The target is nicotinamidase.

Target sequence: MKALIVVDVQNDFCPGGALAVPEGDKIIDPINKLIKQFEADELPIVFTRDWHPKNHISFKSNGGIWPEHCVAGTVGAEFHKDIYFPSVAILVSKATEYDKEAYSGFQGTGLASWLRQIDVDEVIVGGLATDYCVKNTVLDALKLGFKVSIVSEAIRAVNLNKNDGELAINEMKQKGVKFI

Starting minibinder sequence: MKDFKKDRVELEALGDNGIKIYFDLGKIDKHPKLLIKLLKYAIKIAEDKDIEYVEYLKEILEEVIEKINQ

Co-folded model of the target and the binder:
Amino acid sequence: MKALIVVDVQNDFCPGGALAVPEGDKIIDPINKLIKQFEADELPIVFTRDWHPKNHISFKSNGGIWPEHCVAGTVGAEFHKDIYFPSVAILVSKATEYDKEAYSGFQGTGLASWLRQIDVDEVIVGGLATDYCVKNTVLDALKLGFKVSIVSEAIRAVNLNKNDGELAINEMKQKGVKFI
Amino acid sequence: MKDFKKDRVELEALGDNGIKIYFDLGKIDKHPKLLIKLLKYAIKIAEDKDIEYVEYLKEILEEVIEKINQ
Repeated sequence: MKALIVVDVQNDFCPGGALAVPEGDKIIDPINKLIKQFEADELPIVFTRDWHPKNHISFKSNGGIWPEHCVAGTVGAEFHKDIYFPSVAILVSKATEYDKEAYSGFQGTGLASWLRQIDVDEVIVGGLATDYCVKNTVLDALKLGFKVSIVSEAIRAVNLNKNDGELAINEMKQKGVKFI
Repeated sequence: MKDFKKDRVELEALGDNGIKIYFDLGKIDKHPKLLIKLLKYAIKIAEDKDIEYVEYLKEILEEVIEKINQ
């Protein structure tokens, strides 16, 4: 059985947010199409989110590389208002401890146990950002034995370095991820 | 009794850090097959941890199953 994983489609990662991903909002329409399809087929839908304490180790003020973003309970951490939220969903909050970074939705969470228990063996992935949370979630899913596909139109990269998104896509392809 | 939003139930997966299960109480008959799978696992976790709201979860599960059979 397949599940949809929607990675970190949060206000701070979209235009106008504290850590805006270039064209991050362009993934919303293709993601909503997938959410509606999976809902109609009674297939599991997972939403991951960064859910940081105010003084998270990833922030520049604490020696990290990122501006302050996705602080738990703030507007920045909310899912984008135009995301279709289904009547049944699995929500994953990640990187919630001040001294731990977690780009992957599987890292330090119960996600793998829940997916296995409901007979999921394949994940379809979209979200933000190609070169960070999407890549890390996908690579963990592969290590855990899931089949993985990415919806190409439903990802966007940070590109701190010019080609980071392209390099991330190439690494995932090399490891057996289907791009659809 | 857990404090739930009027038309939504949020289940925190005890021992499975960071997981919440969302479902709409007004729409339990719309996608019952998936909801049954999620509720069965939530009940298993709640029983293993001696969680007080396990009986509430079982009542929801019975209601979903009953609506499928109508």

Every structure here, and every gain, loss or neutral effect, is computed rather than measured.

The first mutant carries H31→N. In the starting design, this loop histidine lies against the target's E39 and E42 and hydrogen-bonds to the E39 backbone. The modelled interface improves, and the mutant becomes the running best. N31 bonds to the target's E42 backbone instead and reaches its V88, so a smaller polar side chain probably fits this spot more closely.

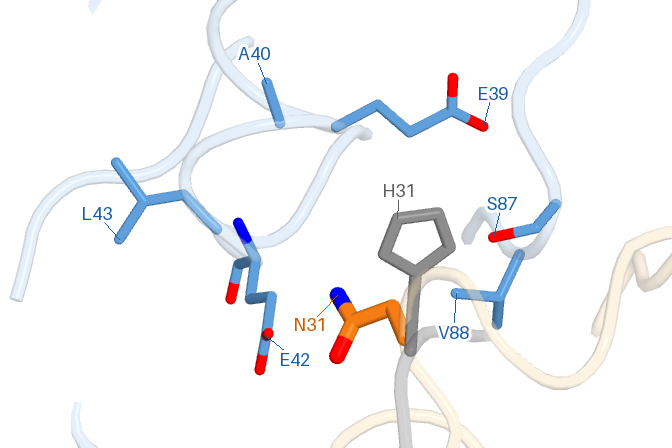
H31→N, with the old side chain in gray, the new one in orange, and target residues including E39, E42 and V88 in blue. Throughout, dashed lines are the polar contacts of just the one model drawn; only those that persist from model to model count as bonds in the text.

D24→F alters a residue in the binder's second strand whose backbone pairs with that of target S87. Predicted binding is sharply reduced, so D24 stays. The phenylalanine rests against S87 but loses the backbone hydrogen bond, suggesting that side-chain contact is a poor substitute for strand pairing here.

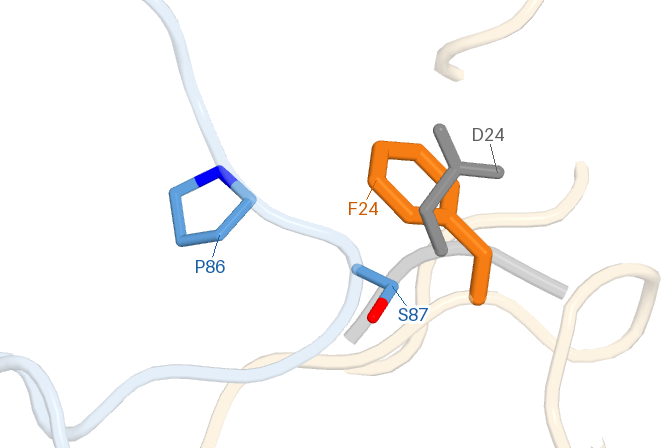
D24→F beside target P86 and S87.

The next mutant combines A13→D, L14→A, K27→R and L38→Y. In the binder's loops, A13 touches target W114, L14 has no lasting contact, and K27 meets target S87 and the F85 backbone. L38, on the first helix, lies against target I90, W114 and I118. The combination is computed to be favorable, and all four mutations are kept.

D13 hydrogen-bonds to target W114, and Y38 extends its nonpolar contacts to target V88. R27 forms a salt bridge with target E39 and hydrogen bonds with target Y84 and the backbones of F85 and P86. Arginine's broad, charged tip suits such a cluster of acceptors, though no single mutation can be credited.

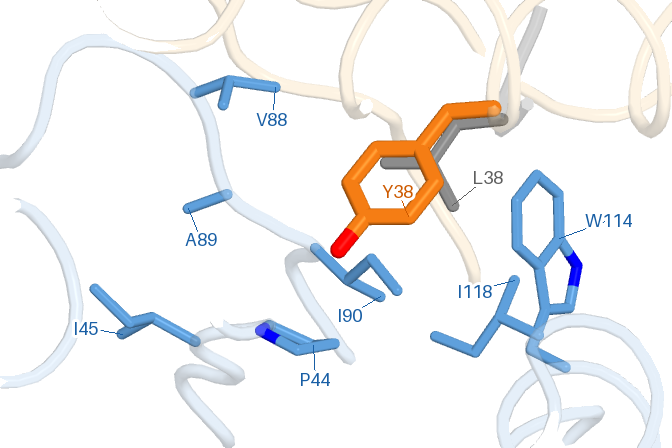
L38→Y among target V88, I90, W114 and I118.

E10→V, I19→L, R27→Q and N31→H come together. E10 touches target L91, I19 sits among target I90, V92, G110, L111 and W114, and R27 and N31 both bond to target E39. The modelled interface deteriorates greatly, and the set is discarded. V10 loses its contact, L19 lets go of target G110 and L111, and Q27 only grazes target S87. Losing the arginine's network plausibly matters, as may the return of histidine at position 31.

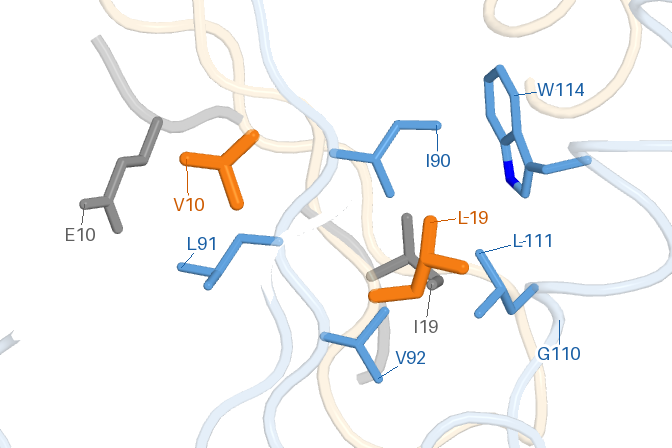
I19→L and E10→V with target L91, V92, L111 and W114.

D7→N removes a charge from a binder loop residue with no stable target contact. Predicted binding is essentially unchanged, and the running best keeps D7. The asparagine does not engage the target either, which likely explains the result.

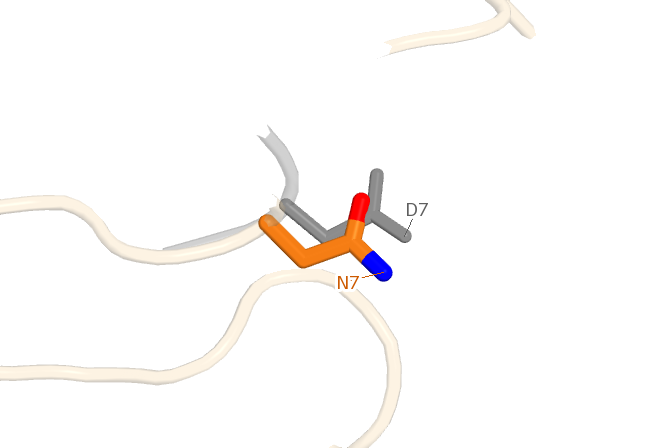
D7→N, with no target residue near enough to draw.

I51→P falls in the binder's second helix, away from the target. The mutation is computed to be neutral and is not kept. Proline often disrupts helices, but P51 remains outside the interface, so any strain may have little effect there.

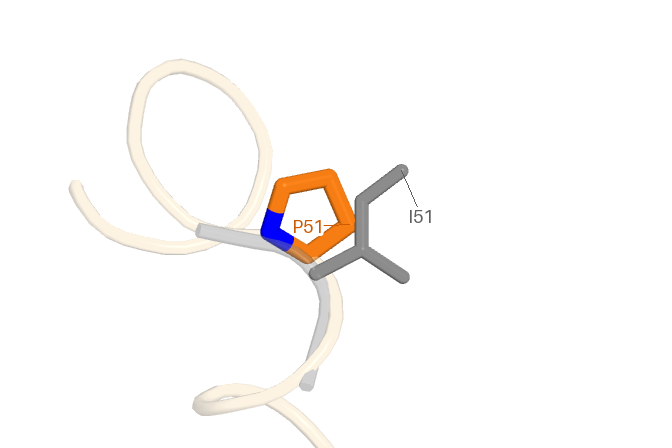
I51→P, with no target residue within drawing range.

N17→K replaces a binder loop residue that touches target G110 and shares a backbone hydrogen bond with it. Predicted binding is reduced, and the lysine is rejected. K17 merely brushes target E97 and G108 to G110. The likely cost is losing the G110 bond with nothing to replace it.

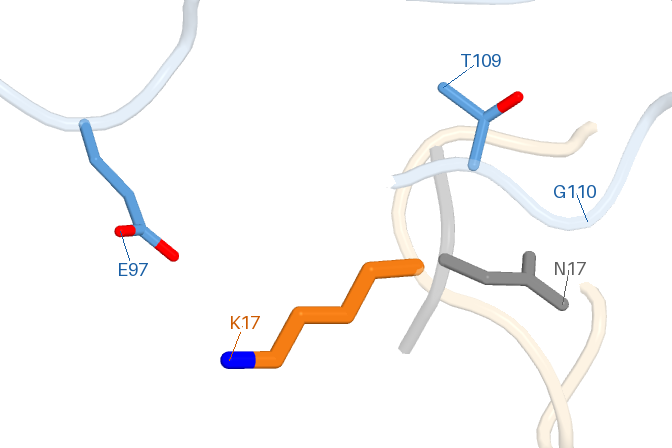
N17→K near target E97, T109 and G110.

Another mutant joins F4→Y, N31→Y, A42→L and I45→Y. F4 touches target F85, N31 bonds to target S87 and the E39 backbone, and the binder's A42 and I45 both meet target W114. The set is computed to be strongly unfavorable and is dropped. Y4 and Y45 make no lasting contact, while L42 still meets W114. Y31 lies along target E39, A40 and E42 without the asparagine's hydrogen bonds. It may be too bulky, but its effect is not isolated.

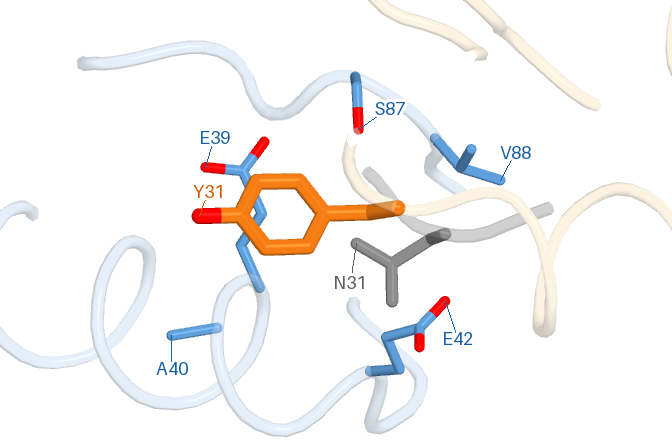
N31→Y with target E39, A40, E42 and V88.

Y38→W changes the binder ring that sits against target V88, I90, W114 and I118. The modelled interface deteriorates markedly, so Y38 stays. Tryptophan keeps those neighbors and adds target P44, but elsewhere binder N17 parts from target G110, and binder E10 from target L91. The larger ring may shift the whole binder, gaining a local contact at the expense of distant ones.

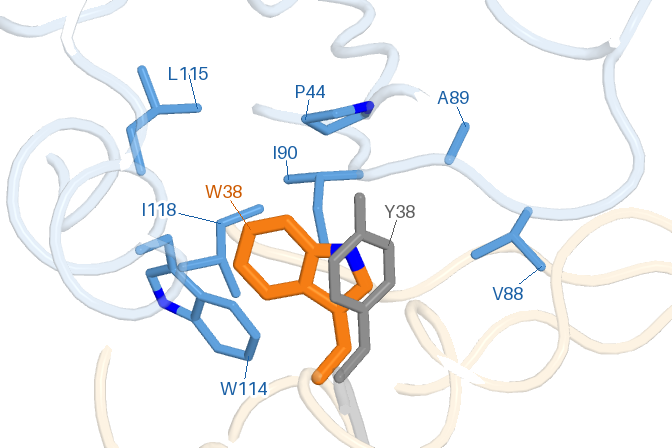
Y38→W among target P44, V88, I90, W114 and I118.

Y38→H puts a different ring on the same nonpolar patch. This mutation is computed to be unfavorable and is set aside. H38 hydrogen-bonds to target W114 but no longer reaches target V88, and binder D13 loses its own bond to W114. Histidine seems too small and polar to fill the space as tyrosine does.

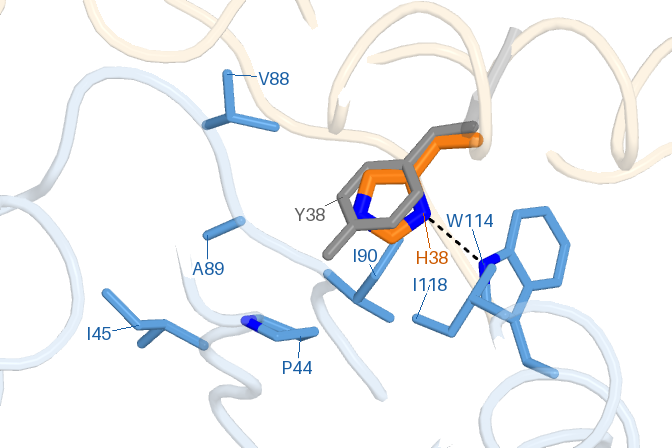
Y38→H among target V88, I90, W114 and I118.

N17→P, G18→N and V54→A are tried together. The backbones of N17 and G18 bond to target G110 and S93 respectively, while V54 has no steady partner on the target. Predicted binding is improved, and all three join the running best. N18 keeps the S93 bond and also nestles against that residue. P17 gives up its contact, but binder D16 now bonds to the G110 backbone. This replacement may explain why the loss is tolerated here and not with K17, although the mutations' effects cannot be separated.

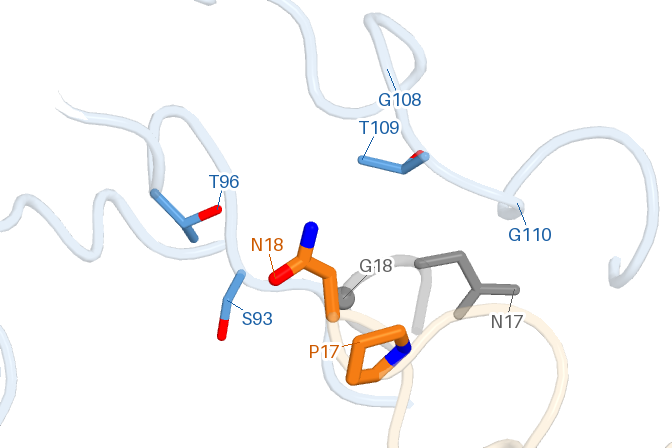
G18→N and N17→P near target S93, T109 and G110.

G26→E adds an acidic side chain at a binder loop position with no persistent target contact. The modelled interface is about the same, and G26 is retained. The glutamate finds no partner, so it presumably contributes little.

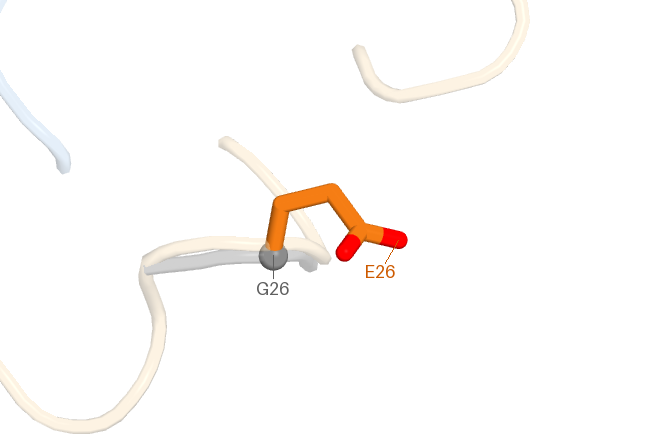
G26→E, with no target residue close enough to show.

The next combination is N18→E, Y22→M, R27→W and Y38→W. N18 pairs with target S93, Y22 covers target F85, A89 and L91, R27 holds its polar network, and Y38 fills the patch beside target W114. Predicted binding is greatly reduced, and none is kept. E18 gains a hydrogen bond to target T96 and M22 preserves the strand pairing, but W27 only skims target S87. The lost network is a likely cause, along with W38, which is already unfavorable alone.

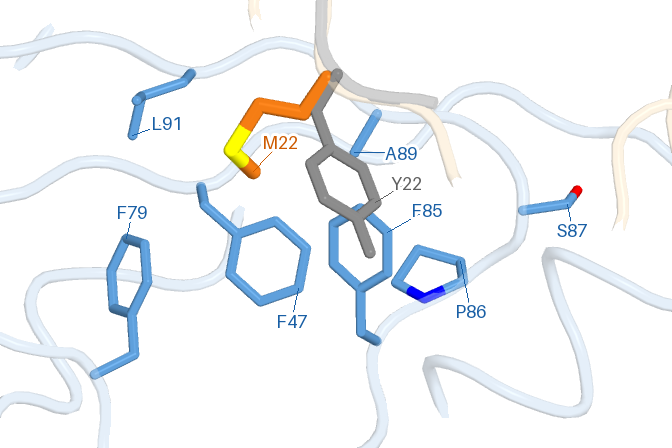
Y22→M with target F85, A89 and L91.

R27→F, L35→M, K37→W and A42→W follow. R27 and K37 form salt bridges with target E39 and D119 respectively, L35 touches target V88, and A42 touches target W114. The mutant is computed to be highly unfavorable and is discarded. It cannot be placed reliably on the target, so there are no new contacts to interpret. Removing both salt bridges while adding bulk may be responsible.

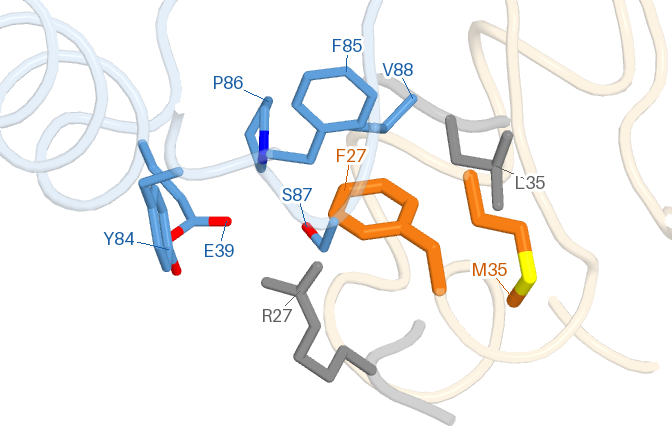
R27→F and L35→M, overlaid on the running best's pose, near target E39, Y84 and V88.

N31→S shortens the binder residue that bonds to the target's E39 backbone and touches its E42 and V88. Predicted binding is effectively unchanged, so N31 remains. Serine loses that bond but keeps both neighbors, while the backbones of binder K33 and L34 gain bonds to E42. Either small polar residue appears to fit.

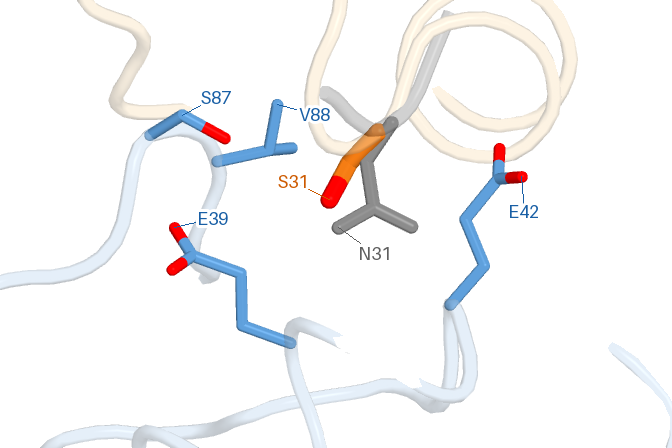
N31→S with target E39, E42, S87 and V88.

In the mutant with F4→I, N18→S, K20→D and A42→L, the original residues meet target F85, S93, L91 and W114 respectively. K20 also sits near the positive charge of target R49. Together the mutations are computed to be neutral, and the running best stands. D20 removes the like-charge pairing and S18 bonds to the target's G110 backbone, but I4 loses its contact. Gains and losses may cancel, or each may be small.

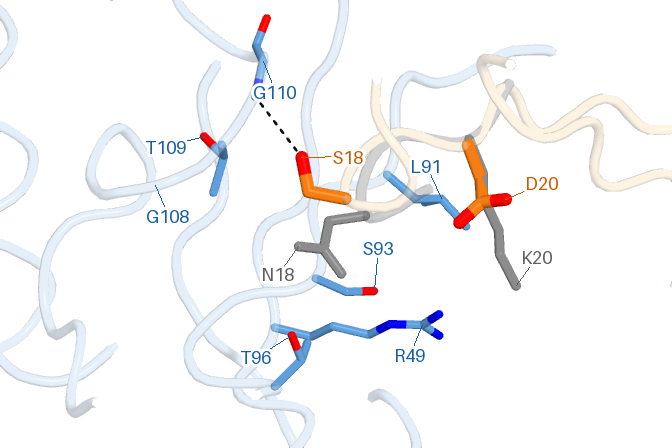
N18→S and K20→D near target R49, L91, S93 and G110.

I28→Y, N31→S and I68→L alter two binder isoleucines without stable target contacts and the asparagine beside target E39, E42 and V88. The modelled interface holds roughly level, and the set is not adopted. S31 bonds to target S87, Y28 only brushes target S87 and V88, and L68 stays clear. None seems to add much.

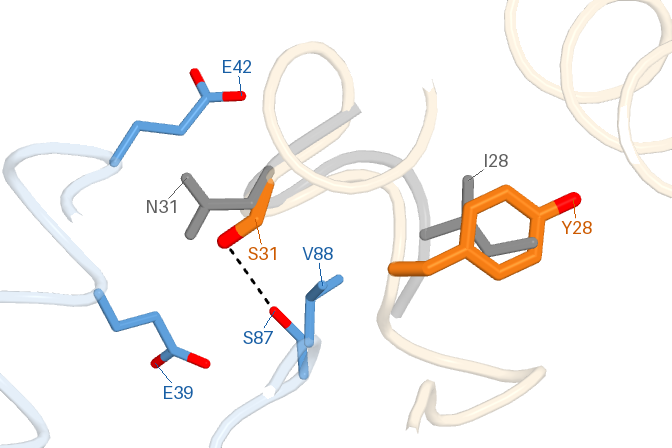
N31→S and I28→Y with target E39, E42, S87 and V88.

The best design overall carries A13→D, L14→A, N17→P, G18→N, K27→R, H31→N, L38→Y and V54→A. Its predicted binding is greatly improved over the start, and its interface is modelled with confidence.

Final sequence: MKDFKKDRVELEDAGDPNIKIYFDLGRIDKNPKLLIKYLKYAIKIAEDKDIEYAEYLKEILEEVIEKINQ

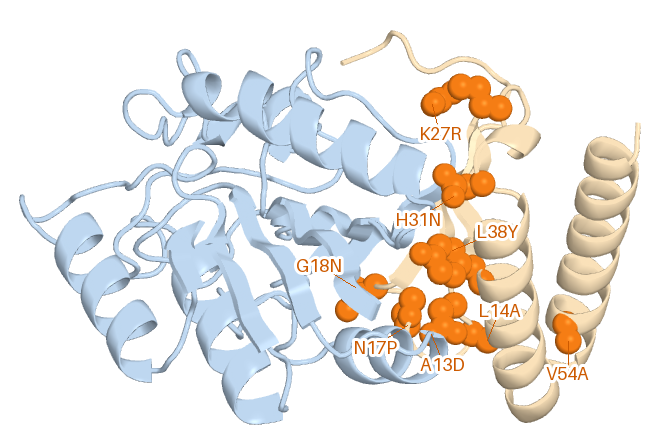
The final complex, with the target in pale blue, the binder in pale orange, and side chains that differ from the start as orange spheres.

The predictions favor a binder that pairs with the target's strand, using the backbones of binder positions 18, 20, 22 and 24 against target S93, L91, A89 and S87. They also favor a hydrogen bond to target G110, which binder position 16 or 17 can supply. Alongside the strand, binder I19, I21, Y38, Y41 and A42 provide nonpolar cover around target W114, and binder D13 adds a hydrogen bond. Position 38 does better with tyrosine than with the larger tryptophan or smaller histidine.

Near target E39 and E42, the favored designs have arginine at binder position 27, though it is never varied alone, and a small polar residue, asparagine or serine, at 31. The predictions argue against phenylalanine at 24 and against combinations that trade the salt bridges of binder R27 and K37 for aromatic bulk. The single mutations at binder positions 7, 26 and 51, away from the interface, offer no predicted gain.